Scientist: The target is ribonuclease VapC from the Microgenomates group: MDKFLIDSDIIIWYLKGRDKEVQLLEELSRKGELFTSVVTIAEIRAGLTKDAKKIIRELKNIFKPLDITEEIAELTGEFKQKYKLDIADMFIAATAVVNKLTLVTYNKKHFSMPQIKLYSVSTPR

The starting minibinder is: MKLSKKEKKEKEEYKERAAHIYFNTNLSKFLKKEGITLEDYLSSDDDDIKEELMKMFMETDLFKELQEKLKELN

Structure prediction before any mutation:
């Protein structure tokens, strides 16, 4: 059974009800477990302007949240030094590598590391 | 194959999370027809409106489809 790490943009569109992301997440849930990073939760919370507690509670019922460990933090620093990309993306990359997850993101350009397994997002509707 | 205690717990957690996503997927499709996002529904403090929307959803083919999806998890 596969293990998927879901990036913030996909979850945000899911919350807005966009068909692509709604269908994608159901498709992925049939293939395996859905995870998110606490960094992603922070990004989503920062974008919420009302009743964030209810929304965050529901997200935790769908996605298993993964904490930042010391191993993840150290690898994030290595990625940041090597790739010089946004640190939030480097935390996501490190979380996927350390936990051996397939990353699901639209921003593939920021995740060119050879250690990253990317999910091919192509869902006919 | 015989599952360990840890593997049984992980399988049950997976089923619970998958059930939530199946439910929200079909609810979101219904809400979209009503011009409402999943975010708006979840964040609303108006319990009477949420209850009314849920009763409407439960009368739809989307809810029947959801019930079939949930059977697949067992």
């Amino acid at each position: 059974m596969d293990k998927f790490l879901i990036d913030s943009d996909i979850i945000i569109w899911y919350l807005k009800g966009r068909d692509k992301e709604v269908q994608l997440l159901e498709e992925l849930s049939r293939k395996g477990e859905l995870f998110t990073s606490v960094v992603t939760i922070a990004e989503i919370r920062a974008g919420l302007t009302k009743d964030a507690k209810k929304i965050i509670r529901e997200l935790k019922n769908i996605f298993k949240p993964l904490d930042i460990t010391e191993e993840i933090a150290e690898l994030t620093g290595e990625f940041k030094q090597k790739y010089k990309l946004d640190i939030a993306d480097m935390f996501i990359a490190a979380t996927a590598v350390v936990n051996k997850l397939t990353l699901v993101t639209y921003n593939k350009k920021h995740f060119s590391m050879p250690q990253i397994k990317l999910y091919s997002v192509s869902t006919p509707r | 194959m015989k599952l360990s205690k840890k593997e049984k717990k992980e399988k049950e957690e997976y089923k619970e999370r998958a059930a939530h996503i199946y439910f929200n997927t079909n609810l979101s499709k219904f809400l979209k027809k009503e011009g409402i996002t999943l975010e708006d529904y979840l964040s609303s403090d108006d319990d009477d409106i949420k209850e009314e929307l849920m009763k409407m959803f439960m009368e739809t083919d989307l809810f029947k489809e959801l019930q079939e999806k949930l059977k697949e998890l067992n």

Every structure and outcome here is computed, with no lab measurement behind it.

In the binder, threonine 25 packs against target Val22 and Glu26, and leucine 42 against target Glu58. Does swapping threonine 25 to serine and leucine 42 to isoleucine improve predicted binding?

Colleague: Yes, and this variant becomes the current lead. Ser25 hydrogen-bonds to target Glu26, while Ile42 adds target Lys54 and Ile55 to its contacts. Either the polar contact or the broader packing could be responsible.

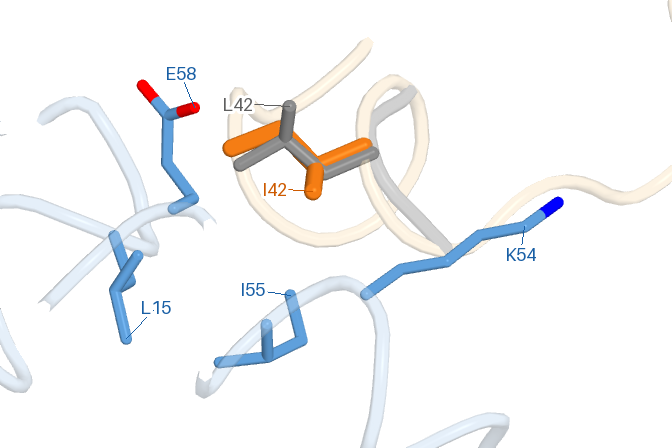
Leucine 42 to isoleucine near target Lys54, Ile55 and Glu58, with the old side chain gray, the new one orange and target residues blue. The close-ups each come from a single predicted structure, whose polar contacts are dashed; the text goes by what most predictions agree on, which may be fewer bonds.

Scientist: Binder tyrosine 22 rests on target Glu26 and Arg30. Can a tyrosine 22 to leucine variant out-bind the current lead?

Colleague: No, it is predicted to fall short. Leucine reaches only Glu26, and binder Ser25 loses its hydrogen bond there. The polar aromatic ring probably suits this charged patch better.

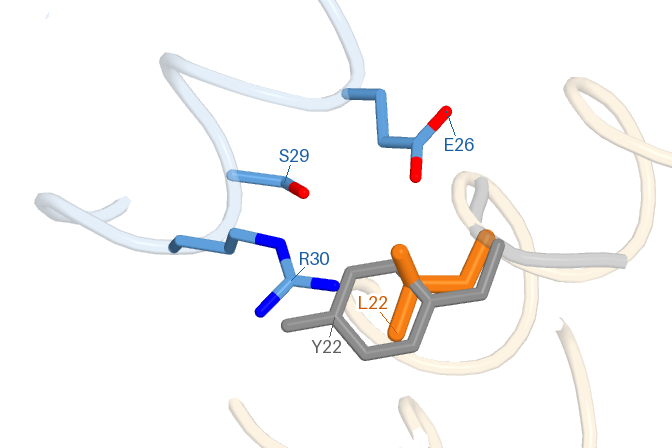
Tyrosine 22 to leucine near target Glu26 and Arg30.

Scientist: Binder isoleucine 21 contacts target Leu25, Glu26, Ser29, Leu34 and Ile62. Does isoleucine 21 to leucine make a better or worse binder?

Colleague: A better one, by prediction, so it joins the current lead. Leu21 packs against target Tyr14, Leu25 and Ile62, and its backbone hydrogen-bonds to that tyrosine. Branching farther from the backbone may let the helix seat more comfortably.

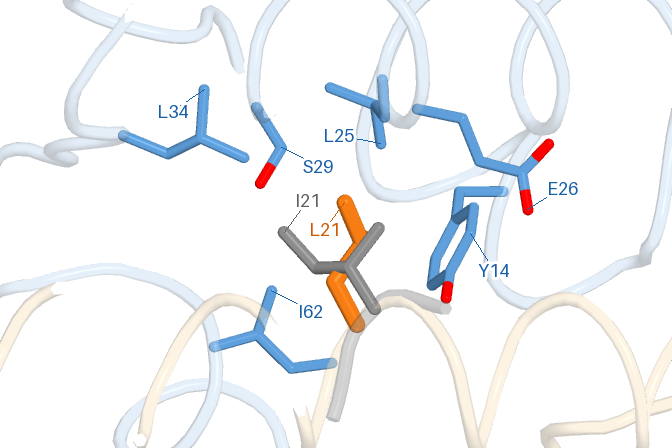
Isoleucine 21 to leucine near target Tyr14, Leu25 and Ile62.

Scientist: Binder alanine 18 only grazes target Ser29. Where does alanine 18 to tyrosine belong: stronger, weaker or unchanged?

Colleague: Weaker, in the model. The ring reaches target Ser29 and Arg30, but binder Leu21 loses its hydrogen bond and binder Asn24 its packing. The bulk may nudge the helix out of place.

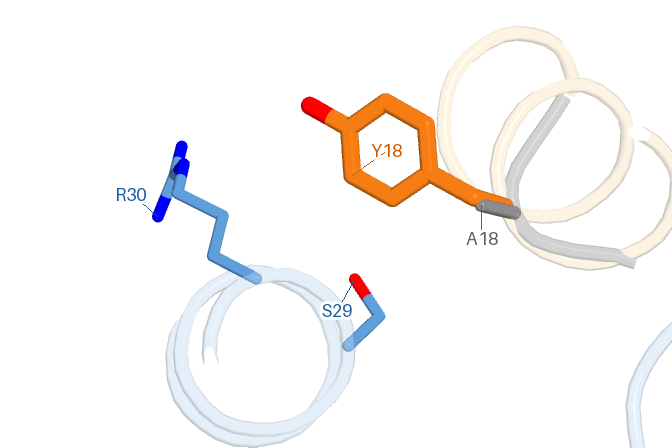
Alanine 18 to tyrosine near target Ser29 and Arg30.

Scientist: Binder leucine 38 lies against target Tyr14 and shares a backbone hydrogen bond with target Leu15. With leucine 38 to alanine, would the complex be more or less stable?

Colleague: Far less stable, as modelled. Alanine only brushes Leu15, and binder Leu21 and Ser25 lose backbone hydrogen bonds to target Tyr14. Leucine's hydrophobic bulk seems to support the whole arrangement around that ring.

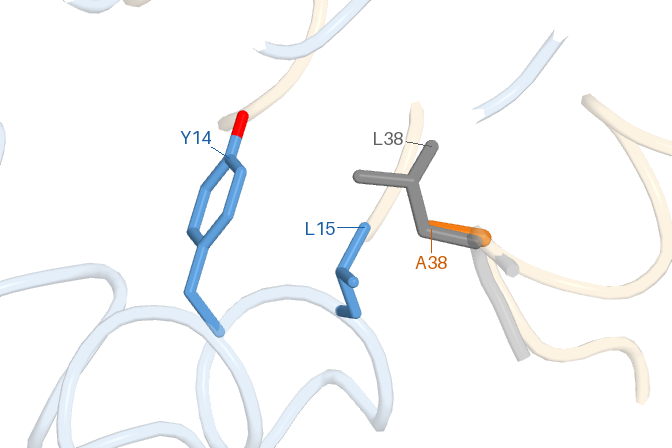
Leucine 38 to alanine near target Tyr14 and Leu15.

Scientist: Binder leucine 21 sits among target Tyr14, Leu25 and Ile62, while serine 28 skims target Tyr14, Gly17 and Val22. Which way does binding move with leucine 21 to phenylalanine plus serine 28 to aspartate?

Colleague: Sharply downward, the prediction says. Phe21 touches more residues, but hydrogen bonds from binder positions 21 and 25 to target Tyr14 disappear. Asp28 makes little contact. Crowding by the ring is plausible, though the added charge could also matter.

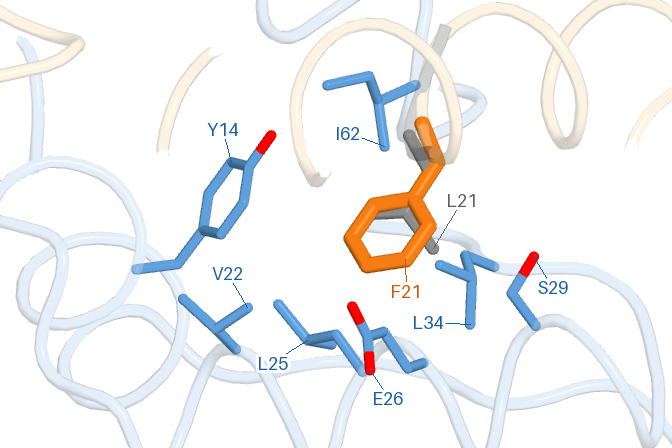
Leucine 21 to phenylalanine near target Tyr14, Leu25 and Ile62.

Scientist: Binder serine 25 now hydrogen-bonds to target Tyr14. Glutamate 39 touches target Leu15 and Ile55 and forms a salt bridge with target Lys16. Do serine 25 to alanine and glutamate 39 to alanine together improve binding?

Colleague: No, predicted binding worsens. Ala25 loses the bonds to Tyr14. Ala39 keeps a backbone hydrogen bond with Leu15 but gives up Ile55 and the salt bridge. Either truncation could explain it.

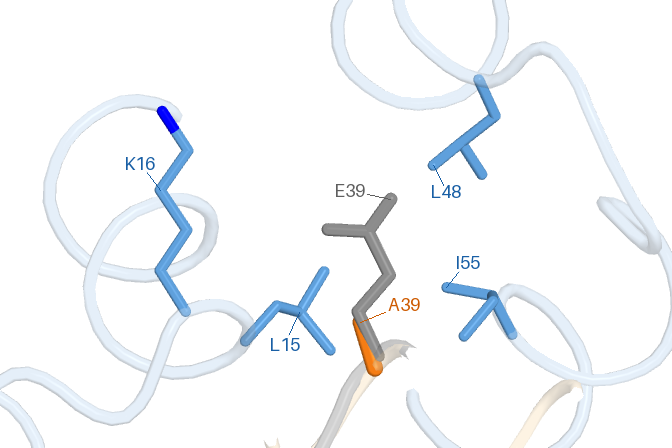
Glutamate 39 to alanine near target Leu15, Lys16 and Ile55.

Scientist: Binder glutamate 10 hardly meets target Glu33, while asparagine 24 hydrogen-bonds to target Glu58 and touches target Ile62. Can glutamate 10 to lysine with asparagine 24 to arginine beat the current lead?

Colleague: No, it falls far short in the prediction. Lys10 and Arg24 form salt bridges with target Glu33 and Glu58, respectively, yet Lys10 approaches another positive charge, and the hydrogen bonds to target Tyr14 vanish. The new charge pairs apparently cannot offset that disturbance.

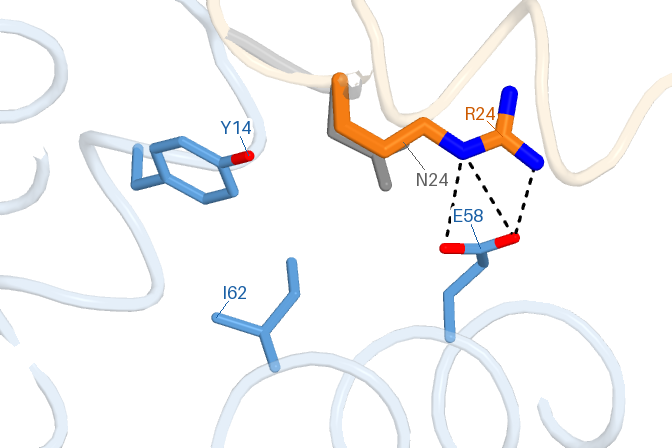
Asparagine 24 to arginine near target Tyr14, Glu58 and Ile62.

Scientist: Does asparagine 24 to methionine alone, at that same spot beside target Glu58, make a better or worse binder?

Colleague: A worse one is expected. Methionine makes only glancing contact with target Tyr14 and Glu58, and the hydrogen bond to Glu58 is gone. A compact polar side chain seems to fit best.

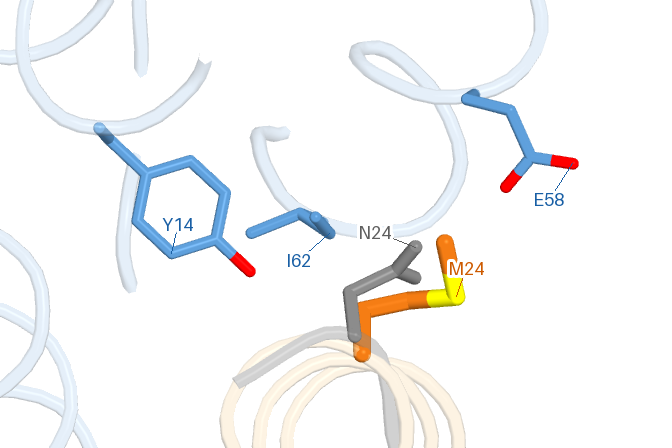
Asparagine 24 to methionine near target Tyr14 and Glu58.

Scientist: The binder's own tyrosine 14 covers target Met1, Gly32 and Glu33 and hydrogen-bonds to the backbone of target Ser29. Is tyrosine 14 to lysine stronger, weaker or unchanged?

Colleague: Predicted weaker. Only the Glu33 contact remains. A flexible chain probably cannot replace the ring's broad face and well-placed hydroxyl.

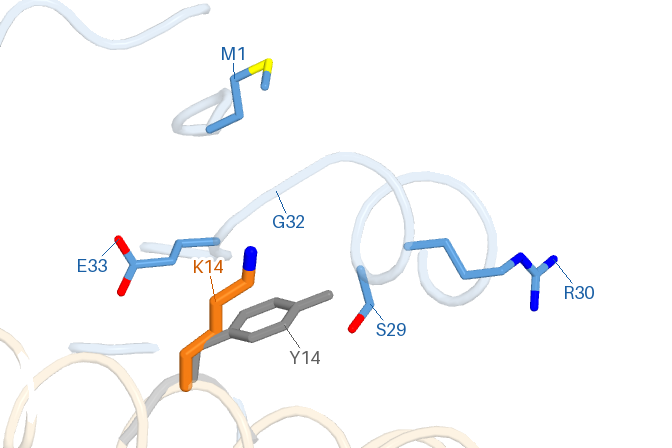
Binder tyrosine 14 to lysine near target Met1, Ser29, Gly32 and Glu33.

Scientist: Threonine 37, in a binder loop, leans on target Lys16. Would threonine 37 to glutamate leave the complex more or less stable?

Colleague: Much less stable, as computed. Despite the opposite charges, glutamate scarcely reaches Lys16, and distant binder Tyr14 loses contacts. Threonine may help set up the next helix, but the local contacts don't explain so large a drop.

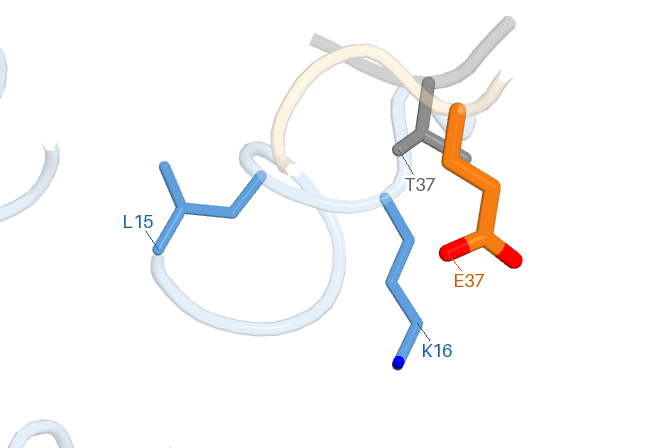
Threonine 37 to glutamate near target Leu15 and Lys16.

Scientist: Binder lysine 29 forms a salt bridge with target Glu26. Which direction does binding take with lysine 29 to arginine?

Colleague: Upward, by prediction, and Arg29 enters the current lead. The salt bridge persists, so the contacts reveal no clear cause. Arginine's guanidinium group may grip the carboxylate better.

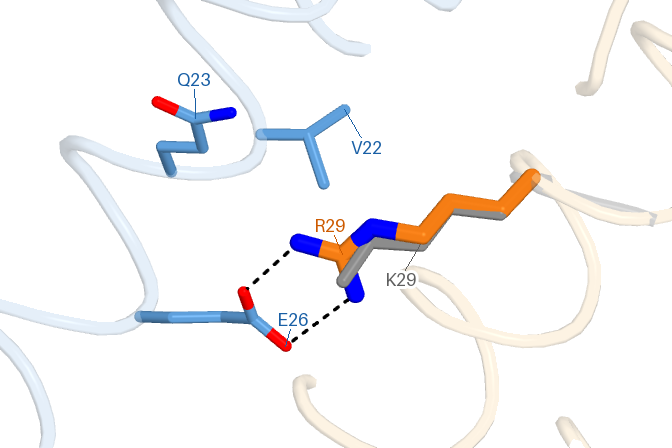
Lysine 29 to arginine near target Val22, Gln23 and Glu26.

Scientist: Does changing that partner of target Glu26 again, arginine 29 to glutamate, improve binding?

Colleague: No, modelled binding gets worse. Glu29 has no lasting contact with the target, probably because repulsion replaces attraction.

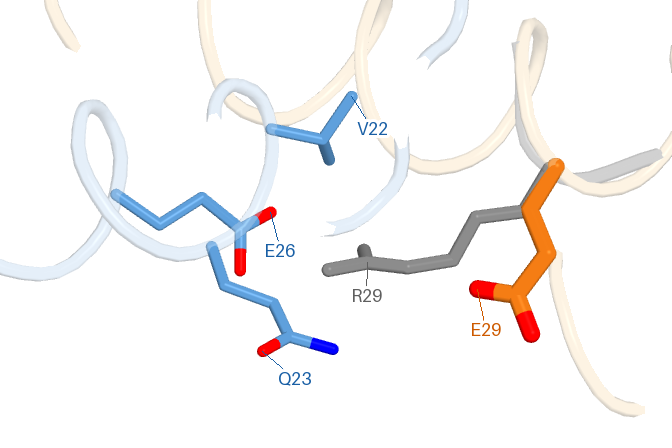
Arginine 29 to glutamate near target Val22, Gln23 and Glu26.

Scientist: Binder arginine 29 still pairs with target Glu26, and serine 43 touches target Ile55. Can arginine 29 to histidine plus serine 43 to tyrosine out-bind the current lead?

Colleague: No, it is predicted to trail badly. His29 rests on target Val22 without a salt bridge. Tyr43 spreads over target Lys50, Asp51 and Ile55, with a backbone hydrogen bond to target Lys54, but bonds to target Tyr14 are lost. Missing charge and added bulk may both contribute.

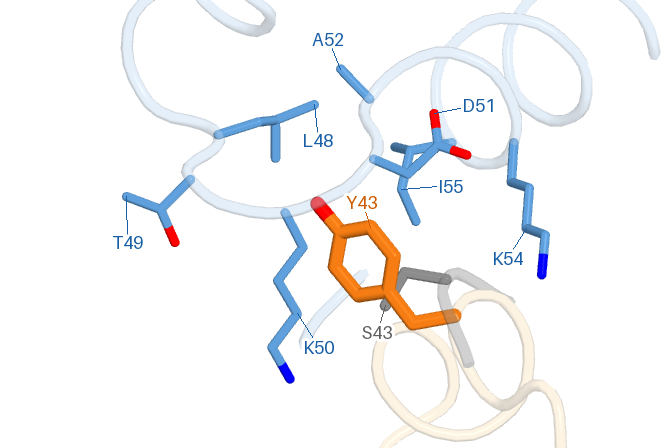
Serine 43 to tyrosine near target Lys50, Asp51, Lys54 and Ile55.

Scientist: Back among target Tyr14, Leu25 and Ile62, does leucine 21 to methionine give a better or worse binder?

Colleague: Worse, according to the model. Methionine also reaches target Glu26 and Ser29, but loses the backbone hydrogen bond to Tyr14. Shape seems to matter more here than reach.

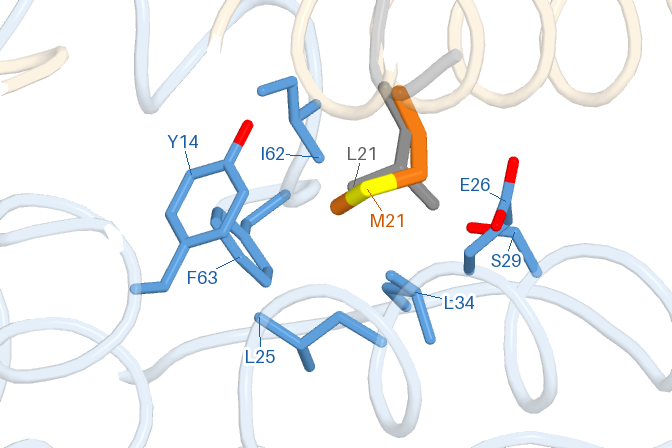
Leucine 21 to methionine near target Tyr14, Leu25 and Ile62.

Scientist: Binder glutamate 39 now contacts target Leu15 and Ile55, without its earlier salt bridge. How would you class glutamate 39 to methionine: stronger, weaker or unchanged?

Colleague: Essentially unchanged in predicted binding, so glutamate stays. Methionine keeps both contacts and the backbone hydrogen bond to Leu15, suggesting that the charge is dispensable.

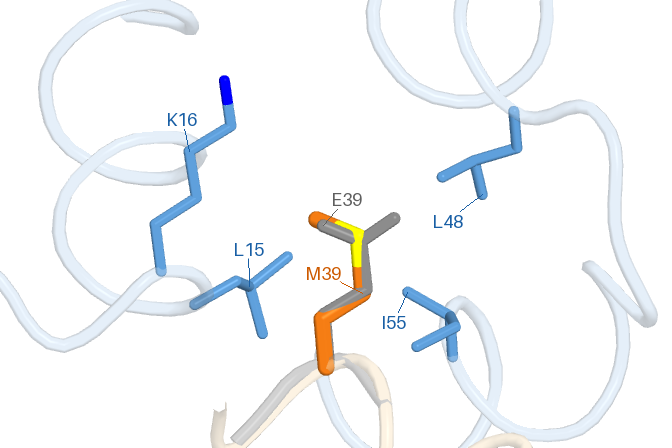
Glutamate 39 to methionine near target Leu15 and Ile55.

Scientist: If leucine 21 to tryptophan went into the site lined by target Tyr14, Leu25 and Ile62, would the complex be more or less stable?

Colleague: Far less stable, by prediction. No reliable binding arrangement emerges, so the new contacts are unknown. The double ring is probably too large.

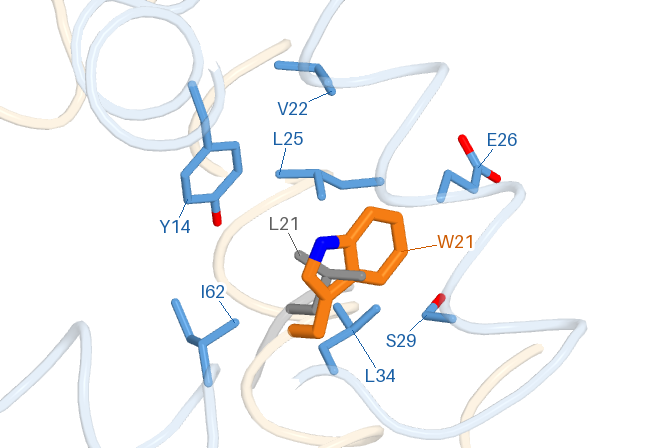
Leucine 21 to tryptophan near target Tyr14, Leu25 and Ile62.

Scientist: From serine's contact with target Ile55, which way does serine 43 to phenylalanine move binding?

Colleague: Downward, as modelled. The ring adds target Leu48, Lys50 and Asp51, but binder Leu38 loses its backbone hydrogen bond with target Leu15. Bulk here may displace the second helix.

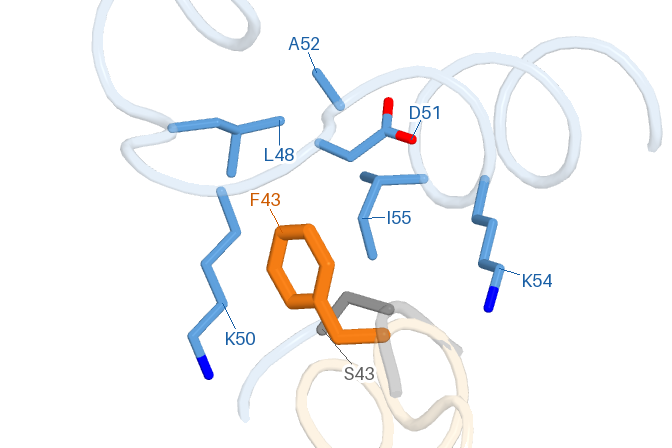
Serine 43 to phenylalanine near target Leu48, Lys50, Asp51 and Ile55.

Scientist: Which design is best overall?

Colleague: The one with Leu21, Ser25, Arg29 and Ile42, predicted to bind far better than the start: MKLSKKEKKEKEEYKERAAHLYFNSNLSRFLKKEGITLEDYISSDDDDIKEELMKMFMETDLFKELQEKLKELN

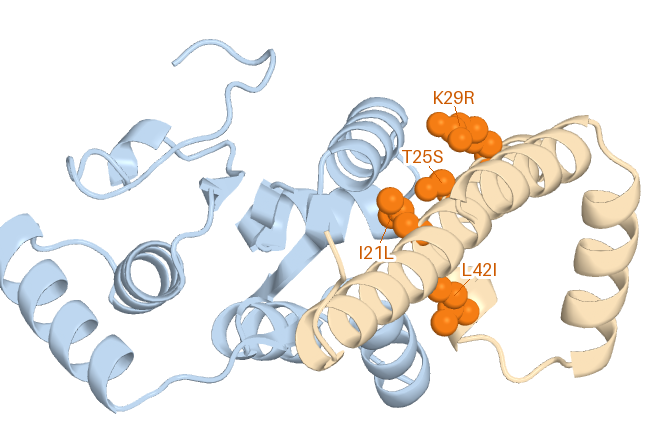
The final complex, with the target pale blue, the binder pale orange and the changed side chains as orange spheres.

Scientist: What does this target want from a binder?

Colleague: The predictions favor a close fit around target Tyr14, with leucines at binder positions 21 and 38 and small polar residues, Asn24 and Ser25, supplying hydrogen bonds nearby. They also favor arginine at 29 facing target Glu26, tyrosines at 14 and 22, and threonine at 37. Ile42 covers target Ile55, though its benefit is never separated from Ser25's, and position 39 accepts glutamate or methionine.

They disfavor aromatic rings at binder positions 18, 21 and 43, long side chains at 24, glutamate at 29 or 37, and shrinking Leu38. Extra contacts tend not to pay when they cost the hydrogen bonds to target Tyr14 and Leu15.